Sixteen Changes to a Nanobody Against a NifU N-terminal Domain

The target is the NIF system FeS cluster assembly NifU N-terminal domain-containing protein from Gammaproteobacteria, and the binder is a nanobody.

Target sequence: MGNNIATQHYSAQVEQYFRRPVLPMGRDIRGEAGSVRQGARICFAADVRNNCLRNVGFRALACPHIIAGCNRVAEQLEGAEVNALLAVAVQDLQAEFDIPIEKAGKLLIIHDALQACFADLQVNIATI

Starting nanobody: QVQLVESGGGLVQAGGSLRLSCAVSGRSIDDYAIGWFRQAPGKEREFVATILSIDDITLYADSVKGRFTISRDTAKNMVFLQMNSLKIEDTALYYCAVIGFITNFDYVYVDEVDYWGQGTQVTVSS

Folding the sequences together gives this model.
Amino acid sequence: MGNNIATQHYSAQVEQYFRRPVLPMGRDIRGEAGSVRQGARICFAADVRNNCLRNVGFRALACPHIIAGCNRVAEQLEGAEVNALLAVAVQDLQAEFDIPIEKAGKLLIIHDALQACFADLQVNIATI
Amino acid sequence: QVQLVESGGGLVQAGGSLRLSCAVSGRSIDDYAIGWFRQAPGKEREFVATILSIDDITLYADSVKGRFTISRDTAKNMVFLQMNSLKIEDTALYYCAVIGFITNFDYVYVDEVDYWGQGTQVTVSS
């Protein structure tokens, strides 16, 4: 009856990424997608400096596989140009983390949160 | 808006048991991560337990592992905390909470909570 996370077996790659510390995240753009009912709720945020992403972070209500994926994505996006938000190949996460096929649809929620971040950037530009 | 109403608190002797209930209104509990927090006099509010619909994940604070069990009943739209082997240190005001994010699977912090109930008192006597 303890935490069932501690009794589950995850690959070494998943363990490396899912246990990373939660860091403060930027405040210039944010994007949220999903819900508990859809199997994950994910929010990415970042600062924008000279058309590049800084302090890329996220908060999530999700299983360890998806949190590992979000950490990997944040690592990839840190320092990247803002258009990288649209270019993340979330399907590559399935292979990298050996994510079970029944969870593959949840990777699309990561994609949707990143798309929402990009849309938030476009709204900020339009209002300037 | 979601509303949370706790019940089931009371006075109990050490070693005894209580079952707390959280009635959720406005939306289905399937839409939320619901948890329990507690606050003893003079102490900060601390995490107790949470249940996610996602992958049947349950998390417990170390101080309650093996003694407390969180569960949910979708038909009644309720979440429960079964508290066994109660200790004097478990005396606190117990809050039901809607948790917005659980990115850290070791502990859920108060700033991750979206909505709080009003609380139900649990008093454990020697």
């Amino acid at each position: 009856m303890g935490n069932n996370i501690a009794t589950q077996h995850y690959s070494a790659q998943v363990e490396q990424y899912f246990r990373r510390p939660v860091l403060p995240m930027g405040r210039d753009i944010r994007g949220e997608a999903g819900s508990v009912r859809q199997g994950a709720r994910i929010c990415f945020a970042a600062d924008v400096r000279n058309n590049c992403l800084r302090n890329v972070g996220f908060r999530a209500l999700a299983c360890p596989h998806i949190i590992a994926g979000c950490n990997r994505v944040a690592e990839q996006l840190e320092g990247a140009e803002v258009n990288a938000l649209l270019a993340v190949a979330v399907q590559d996460l399935q292979a990298e983390f050996d994510i079970p096929i029944e969870k593959a649809g949840k990777l699309l929620i990561i994609h949707d949160a990143l798309q929402a971040c990009f849309a938030d950037l476009q709204v900020n530009i339009a209002t300037i | 808006q979601v509303q949370l109403v706790e019940s089931g608190g009371g006075l109990v002797q050490a070693g005894g048991s209580l079952r707390l209930s959280c009635a959720v209104s406005g939306r289905s509990i399937d839409d939320y991560a619901i948890g329990w927090f507690r606050q003893a006099p003079g102490k900060e509010r601390e995490f107790v337990a949470t249940i996610l619909s996602i992958d049947d994940i349950t998390l417990y604070a170390d101080s309650v592992k093996g003694r407390f069990t969180i569960s949910r009943d979708t038909a009644k739209n309720m979440v429960f905390l079964q508290m066994n082997s109660l200790k004097i240190e478990d005396t606190a005001l117990y809050y039901c909470a809607v948790i917005g994010f659980i990115t850290n699977f070791d502990y859920v912090y108060v700033d991750e909570v979206d909505y709080w109930g009003q609380g139900t008192q649990v008093t454990v006597s020697s």

Every structure and every outcome below is a computational prediction; nothing here was measured in a laboratory. Residues are numbered sequentially along each chain as shown.

What happens if F105->I is made in CDR3 of the starting nanobody? The changed design is a poorer predicted binder, so the start remains the incumbent. F105 lies against the target's I5, F18, P64 and I67, an oily patch built largely from helix residues. I105 keeps F18, touches R19, and gains a backbone hydrogen bond with N3, but it no longer reaches I5, P64 or I67. Isoleucine is shorter than phenylalanine and branched close to the backbone, which probably leaves the patch less well covered.

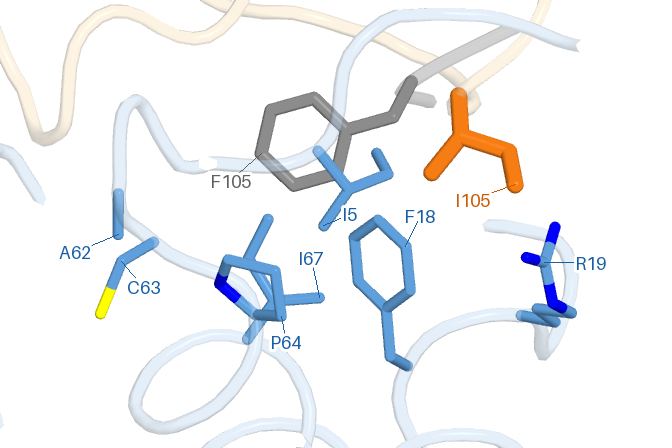
Close-up of F105->I, with the old side chain in gray, the new one in orange and the target's I5, F18, R19, A62, C63, P64 and I67 in blue. Only one of the repeated predictions is pictured each time, with dashes for its possible hydrogen bonds; only those that persist from model to model count as bonds in the text.

How does the pair I57->F + T103->V fare, one change in CDR2 and one in CDR3? Together they rank lower than the incumbent, and neither is kept. I57 sits on the target's I5 and C63, while F57 turns up against N4 and P64. T103 begins with two kinds of hydrogen bond to A60, one through its backbone and one through its side chain, and V103 has neither. Valine has no hydroxyl group, so the side-chain bond cannot form. That loss may contribute, but the two changes were made together and the blame can't be divided.

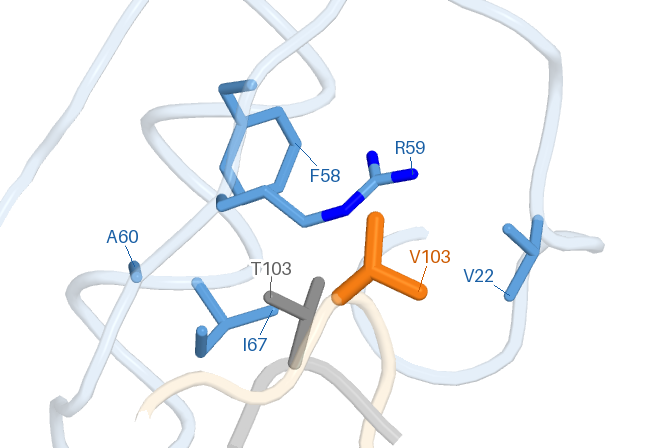
Close-up of T103->V with the target's V22, F58, R59, A60 and I67.

Can the CDR2 residue next to the framework become polar, as in L59->Q? This version is predicted to bind more weakly, and the incumbent stands. Both L59 and Q59 touch the target's N3, near the start of its chain. Elsewhere the nanobody's D106 even picks up a salt bridge with the target's R19. The contacts therefore don't account for the drop; the plainest difference is that an oily side chain has become a polar one.

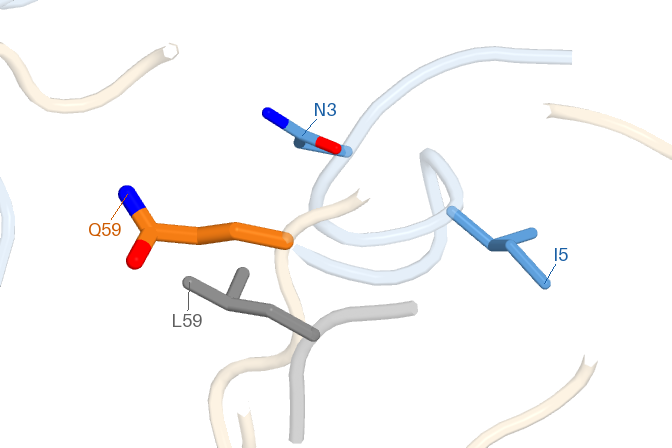
Close-up of L59->Q with the target's N3 and I5.

What if a large aromatic in CDR3 is removed altogether, with F101->G? The result outperforms the incumbent in silico, and F101->G is carried forward. F101 lies across the target's R41, C43, R59 and A60, whereas G101 makes only slight contact with R59, A60 and L61. Several contacts disappear, including the salt bridge between the nanobody's D55 and the target's K103. In exchange, the backbone of T103 hydrogen-bonds with N71 and that of F105 pairs with the backbone of F18. A likely reading is that, without the bulky ring, the loop can settle closer to the target.

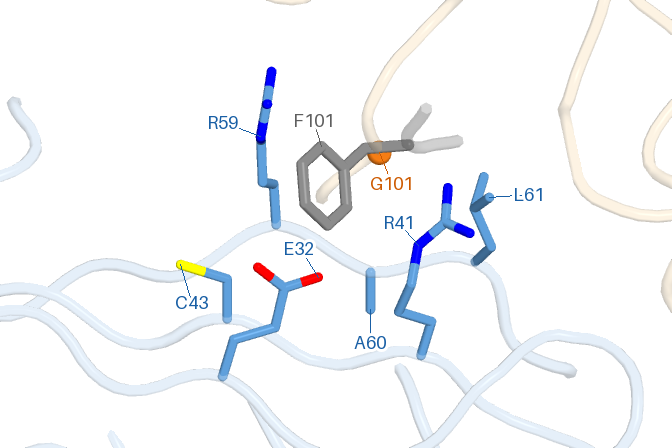
Close-up of F101->G with the target's E32, R41, C43, R59, A60 and L61.

With G101 in place, would a bigger oily side chain in CDR2 do more, as in I54->F? Predicted affinity is lower, and I54 stays. I54 nestles among the target's V36, G39, A62 and C63. F54 holds on to V36, A62 and C63 and adds L61, but gives up G39, and the nanobody's T103 loses V22. Phenylalanine is simply larger, so it may fit less neatly among these mostly small neighbors.

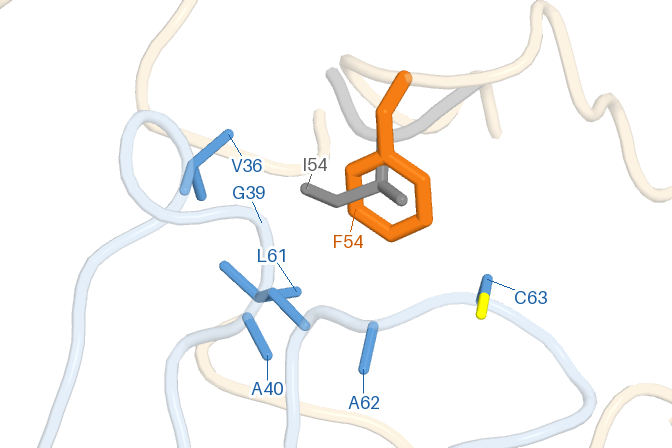
Close-up of I54->F with the target's V36, G39, A40, L61, A62 and C63.

What does the acid in CDR1 contribute, if D31->L swaps it for an oily residue? This design ranks far lower than the incumbent, and D31 is retained. In the incumbent, the backbone of D31 hydrogen-bonds with the target's R41; L31 loses that bond and rests on R37 instead. Both target residues are positively charged, so the likely cost is the loss of a negative charge beside them.

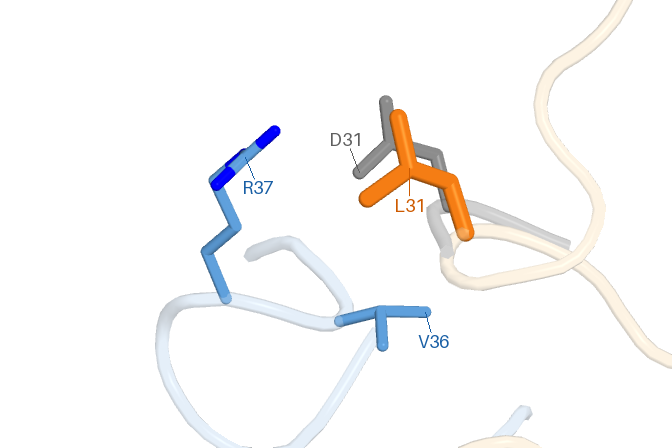
Close-up of D31->L with the target's V36 and R37.

Does the acid late in CDR3 matter as much, when E112->T removes its charge? Predicted binding is about the same, and the incumbent is left unchanged. E112 makes only light contact with the target's R59 in this design, and T112 forms a backbone hydrogen bond with that same arginine. With so little contact to lose, the neutral result is unsurprising, though I54 does let go of C63 while S53 gains V36.

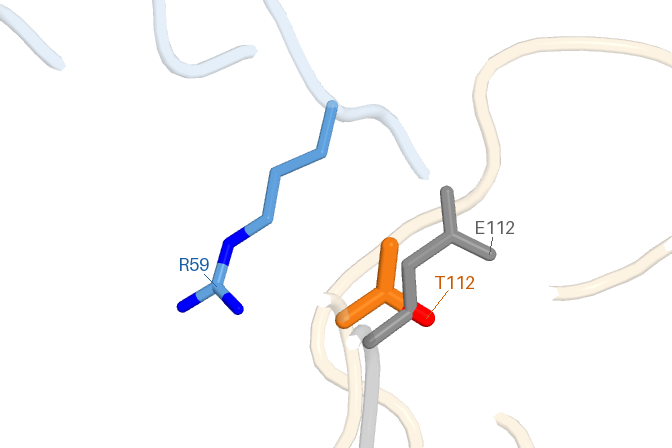
Close-up of E112->T with the target's R59.

Could the glycine at 101 be improved by a polar side chain, G101->Q? In silico it underperforms the incumbent by a wide margin, so G101 stays. Q101 gains a hydrogen bond and close contact with the target's R59, and D55 regains its salt bridge with K103. Against that, D31 loses its bond with R41, T103 loses V22, and D114 loses its salt bridge with R59. New contacts at one position seem to come at the expense of others around it.

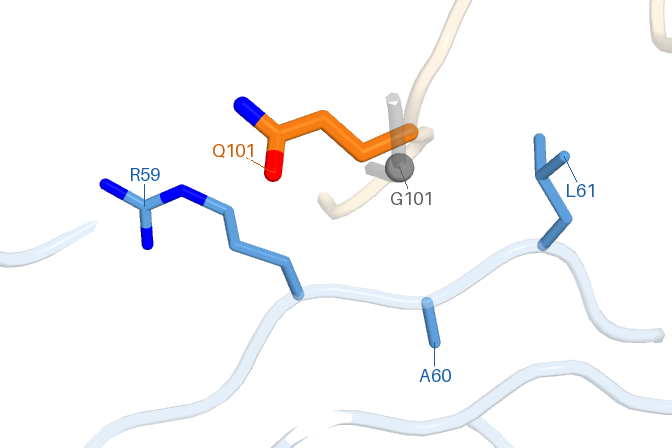
Close-up of G101->Q with the target's R59, A60 and L61.

What do A33->V in CDR1 and D114->F at the end of CDR3 do as a pair? They give a much poorer predicted binder, and both are dropped. V33 presses on the target's L61, which A33 only grazes. D114 holds a salt bridge with R59, which F114 cannot make, having no charge; it has just a slight contact with R41. The nanobody also shifts on the target, so the damage can't be assigned to either change.

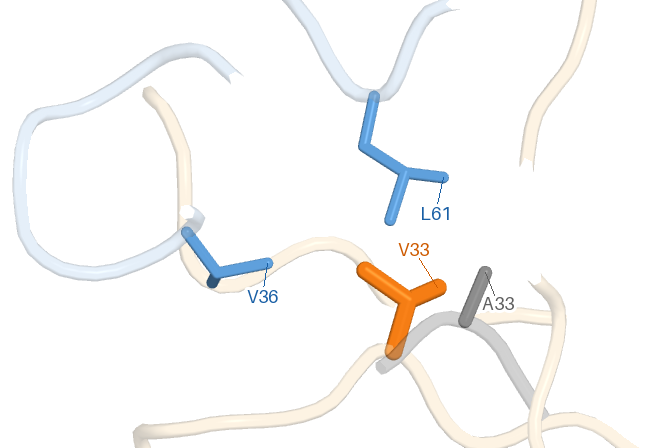
Close-up of A33->V with the target's V36 and L61.

Is the side chain of I102 important, given I102->T in the middle of CDR3? Predicted affinity falls sharply, and I102 remains. Both residues keep the same backbone-to-backbone hydrogen bonding with the target's A60, so that pairing is not what separates them. Around them, D31 loses R41 and I54 loses A62 and C63. Threonine is similar in shape to isoleucine but smaller and more polar, which suggests that the oily character at 102 matters.

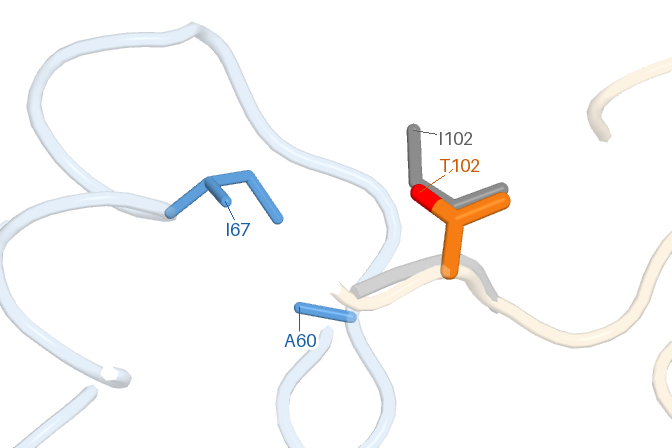
Close-up of I102->T with the target's A60 and I67.

Would an aromatic suit position 31 in CDR1, with D31->W? It is predicted to bind much more weakly than the incumbent, which keeps D31. W31 retains the backbone hydrogen bond with the target's R41 and adds contact with V36 and R37, so on contacts alone it looks richer. What it lacks, like leucine at the same position, is the negative charge, and that remains the simplest explanation for both results.

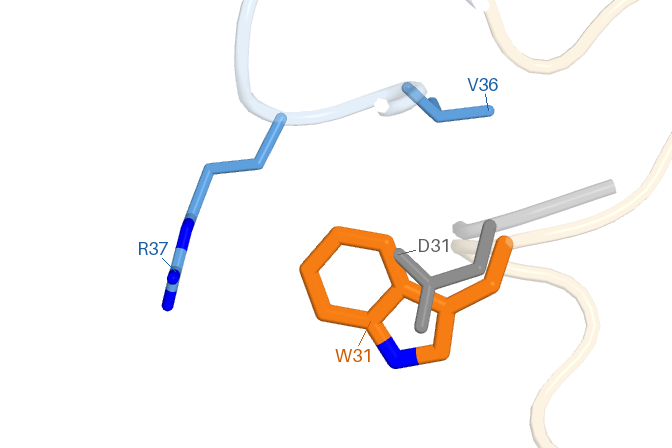
Close-up of D31->W with the target's V36 and R37.

Can the neighboring glycine in CDR3 take a side chain, as in G100->N? This round ends roughly level, and the incumbent is kept. Both G100 and N100 make only slight contact with the target's R41, R59 and L61. The salt bridge between D114 and R59 disappears while T103 gains contact with R59, so losing that salt bridge is not always costly in these predictions.

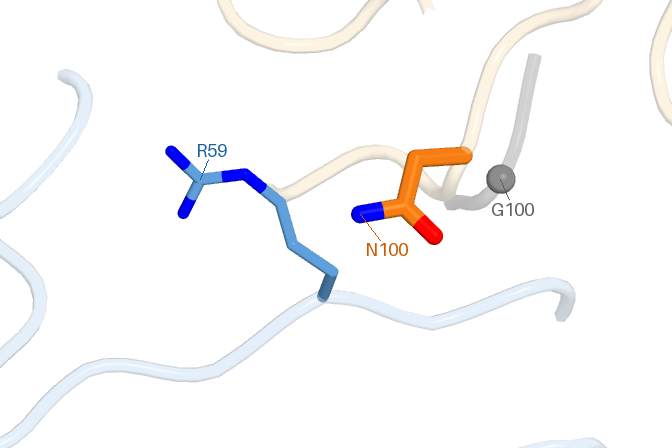
Close-up of G100->N with the target's R59.

What about a smaller polar residue at 101, G101->T? It ranks far below the incumbent, and the glycine stays once more. T101 presses on the target's R59 and A60, and D55 again recovers its salt bridge with K103. Meanwhile the backbone bonds of D31 with R41 and of T103 with N71 are lost. Phenylalanine, glutamine and threonine have all now ranked below glycine here, which suggests that the loop has little room for a side chain.

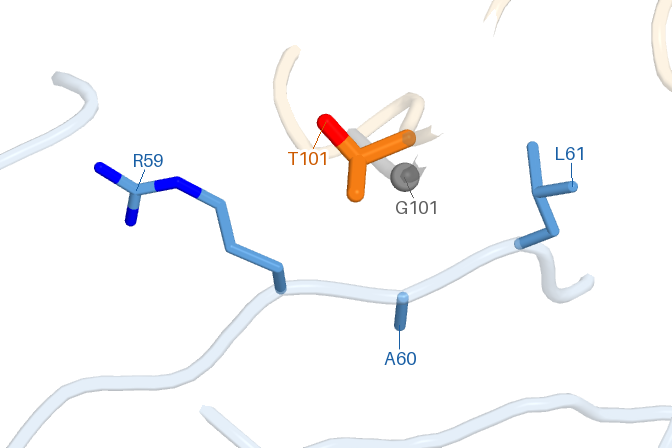
Close-up of G101->T with the target's R59, A60 and L61.

How does Y109->L compare, trading an aromatic for a smaller oily residue in CDR3? It is a better predicted binder, and Y109->L joins F101->G in the new incumbent. Both Y109 and L109 lie on the target's V22, in a loop. The difference shows nearby, where the nanobody's Y107 now touches V22 and its side chain hydrogen-bonds with the V22 backbone. The smaller leucine may leave Y107 room to do so.

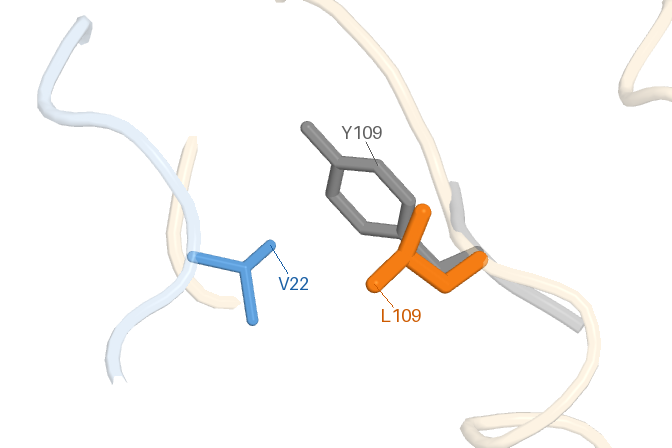
Close-up of Y109->L with the target's V22.

What comes of T58->V in CDR2 together with F105->M in CDR3? The pair outranks the incumbent, and both changes are carried forward. T58 has only slight contact with the target's N3 and N4, and V58 has no steady contact at all. M105 keeps F18, P64 and I67, along with the backbone pairing with F18, but gives up I5, C63 and a backbone bond with N3. Methionine is long, flexible and oily, which may suit this patch better than the branched isoleucine tried earlier, though the gain belongs to the pair.

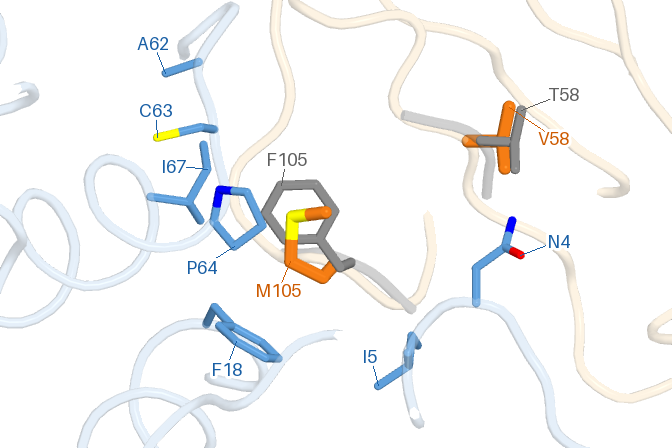
Close-up of F105->M + T58->V with the target's N4, I5, F18, A62, C63, P64 and I67.

Could position 103 in CDR3 use an oily side chain after all, with T103->L? Predicted binding is far weaker, and T103 is kept. L103 preserves every contact T103 makes, with the target's F58, R59 and N71, and adds V22. The contacts therefore don't explain the result. Leucine does lack threonine's hydroxyl, as valine did, but that is only a possible clue.

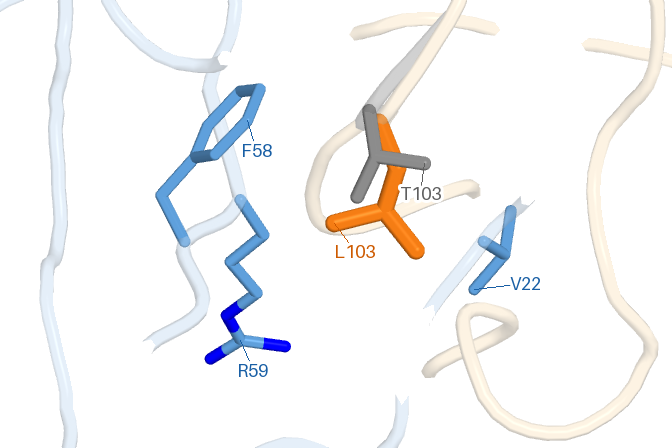
Close-up of T103->L with the target's V22, F58 and R59.

The best design overall therefore carries F101->G, Y109->L, T58->V and F105->M, and it ranks far higher than the starting nanobody in these predictions.

Final nanobody: QVQLVESGGGLVQAGGSLRLSCAVSGRSIDDYAIGWFRQAPGKEREFVATILSIDDIVLYADSVKGRFTISRDTAKNMVFLQMNSLKIEDTALYYCAVIGGITNMDYVLVDEVDYWGQGTQVTVSS

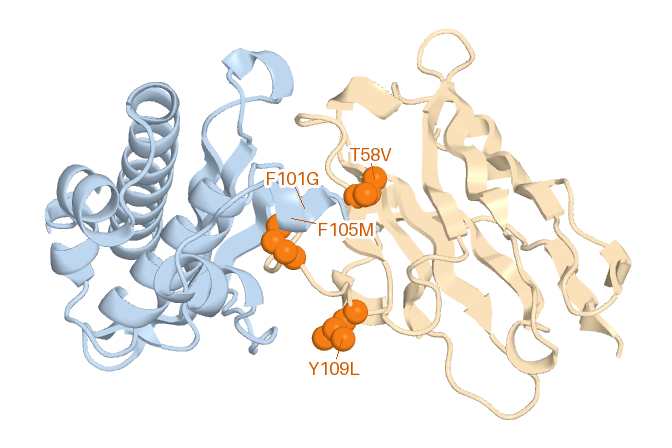
The whole final complex, with the target in pale blue, the binder in pale orange and the side chains that differ from the start as orange spheres.

What does this target want from a binder? The predictions favor a CDR3 that lies close along the target's F58 to A60 strand and reaches the helix residues F18, P64 and I67. Position 101 should be glycine, since all three side chains seen there rank lower. Position 102 favors oily isoleucine over threonine, and 103 favors threonine, with leucine clearly worse and valine worse only as part of a pair. Position 105 needs an oily side chain that spans the helix patch: isoleucine does poorly, while methionine appears in a winning pair. Leucine suits 109, against V22.

In CDR1, D31 should keep its negative charge near R37 and R41. In CDR2, isoleucine at 54 fits the pocket around V36 and G39 better than phenylalanine, and L59 is better left oily. Positions 100 and 112 look tolerant of the single change tried at each, although E112 does form a salt bridge with R59 in the final model. The evidence on 33, 57, 58 and 114 is tangled up in pairs.

The main thing to avoid is judging a change by the contacts it adds. Q101, T101, W31 and L103 all gain contacts with the target, and all are predicted to bind far more weakly.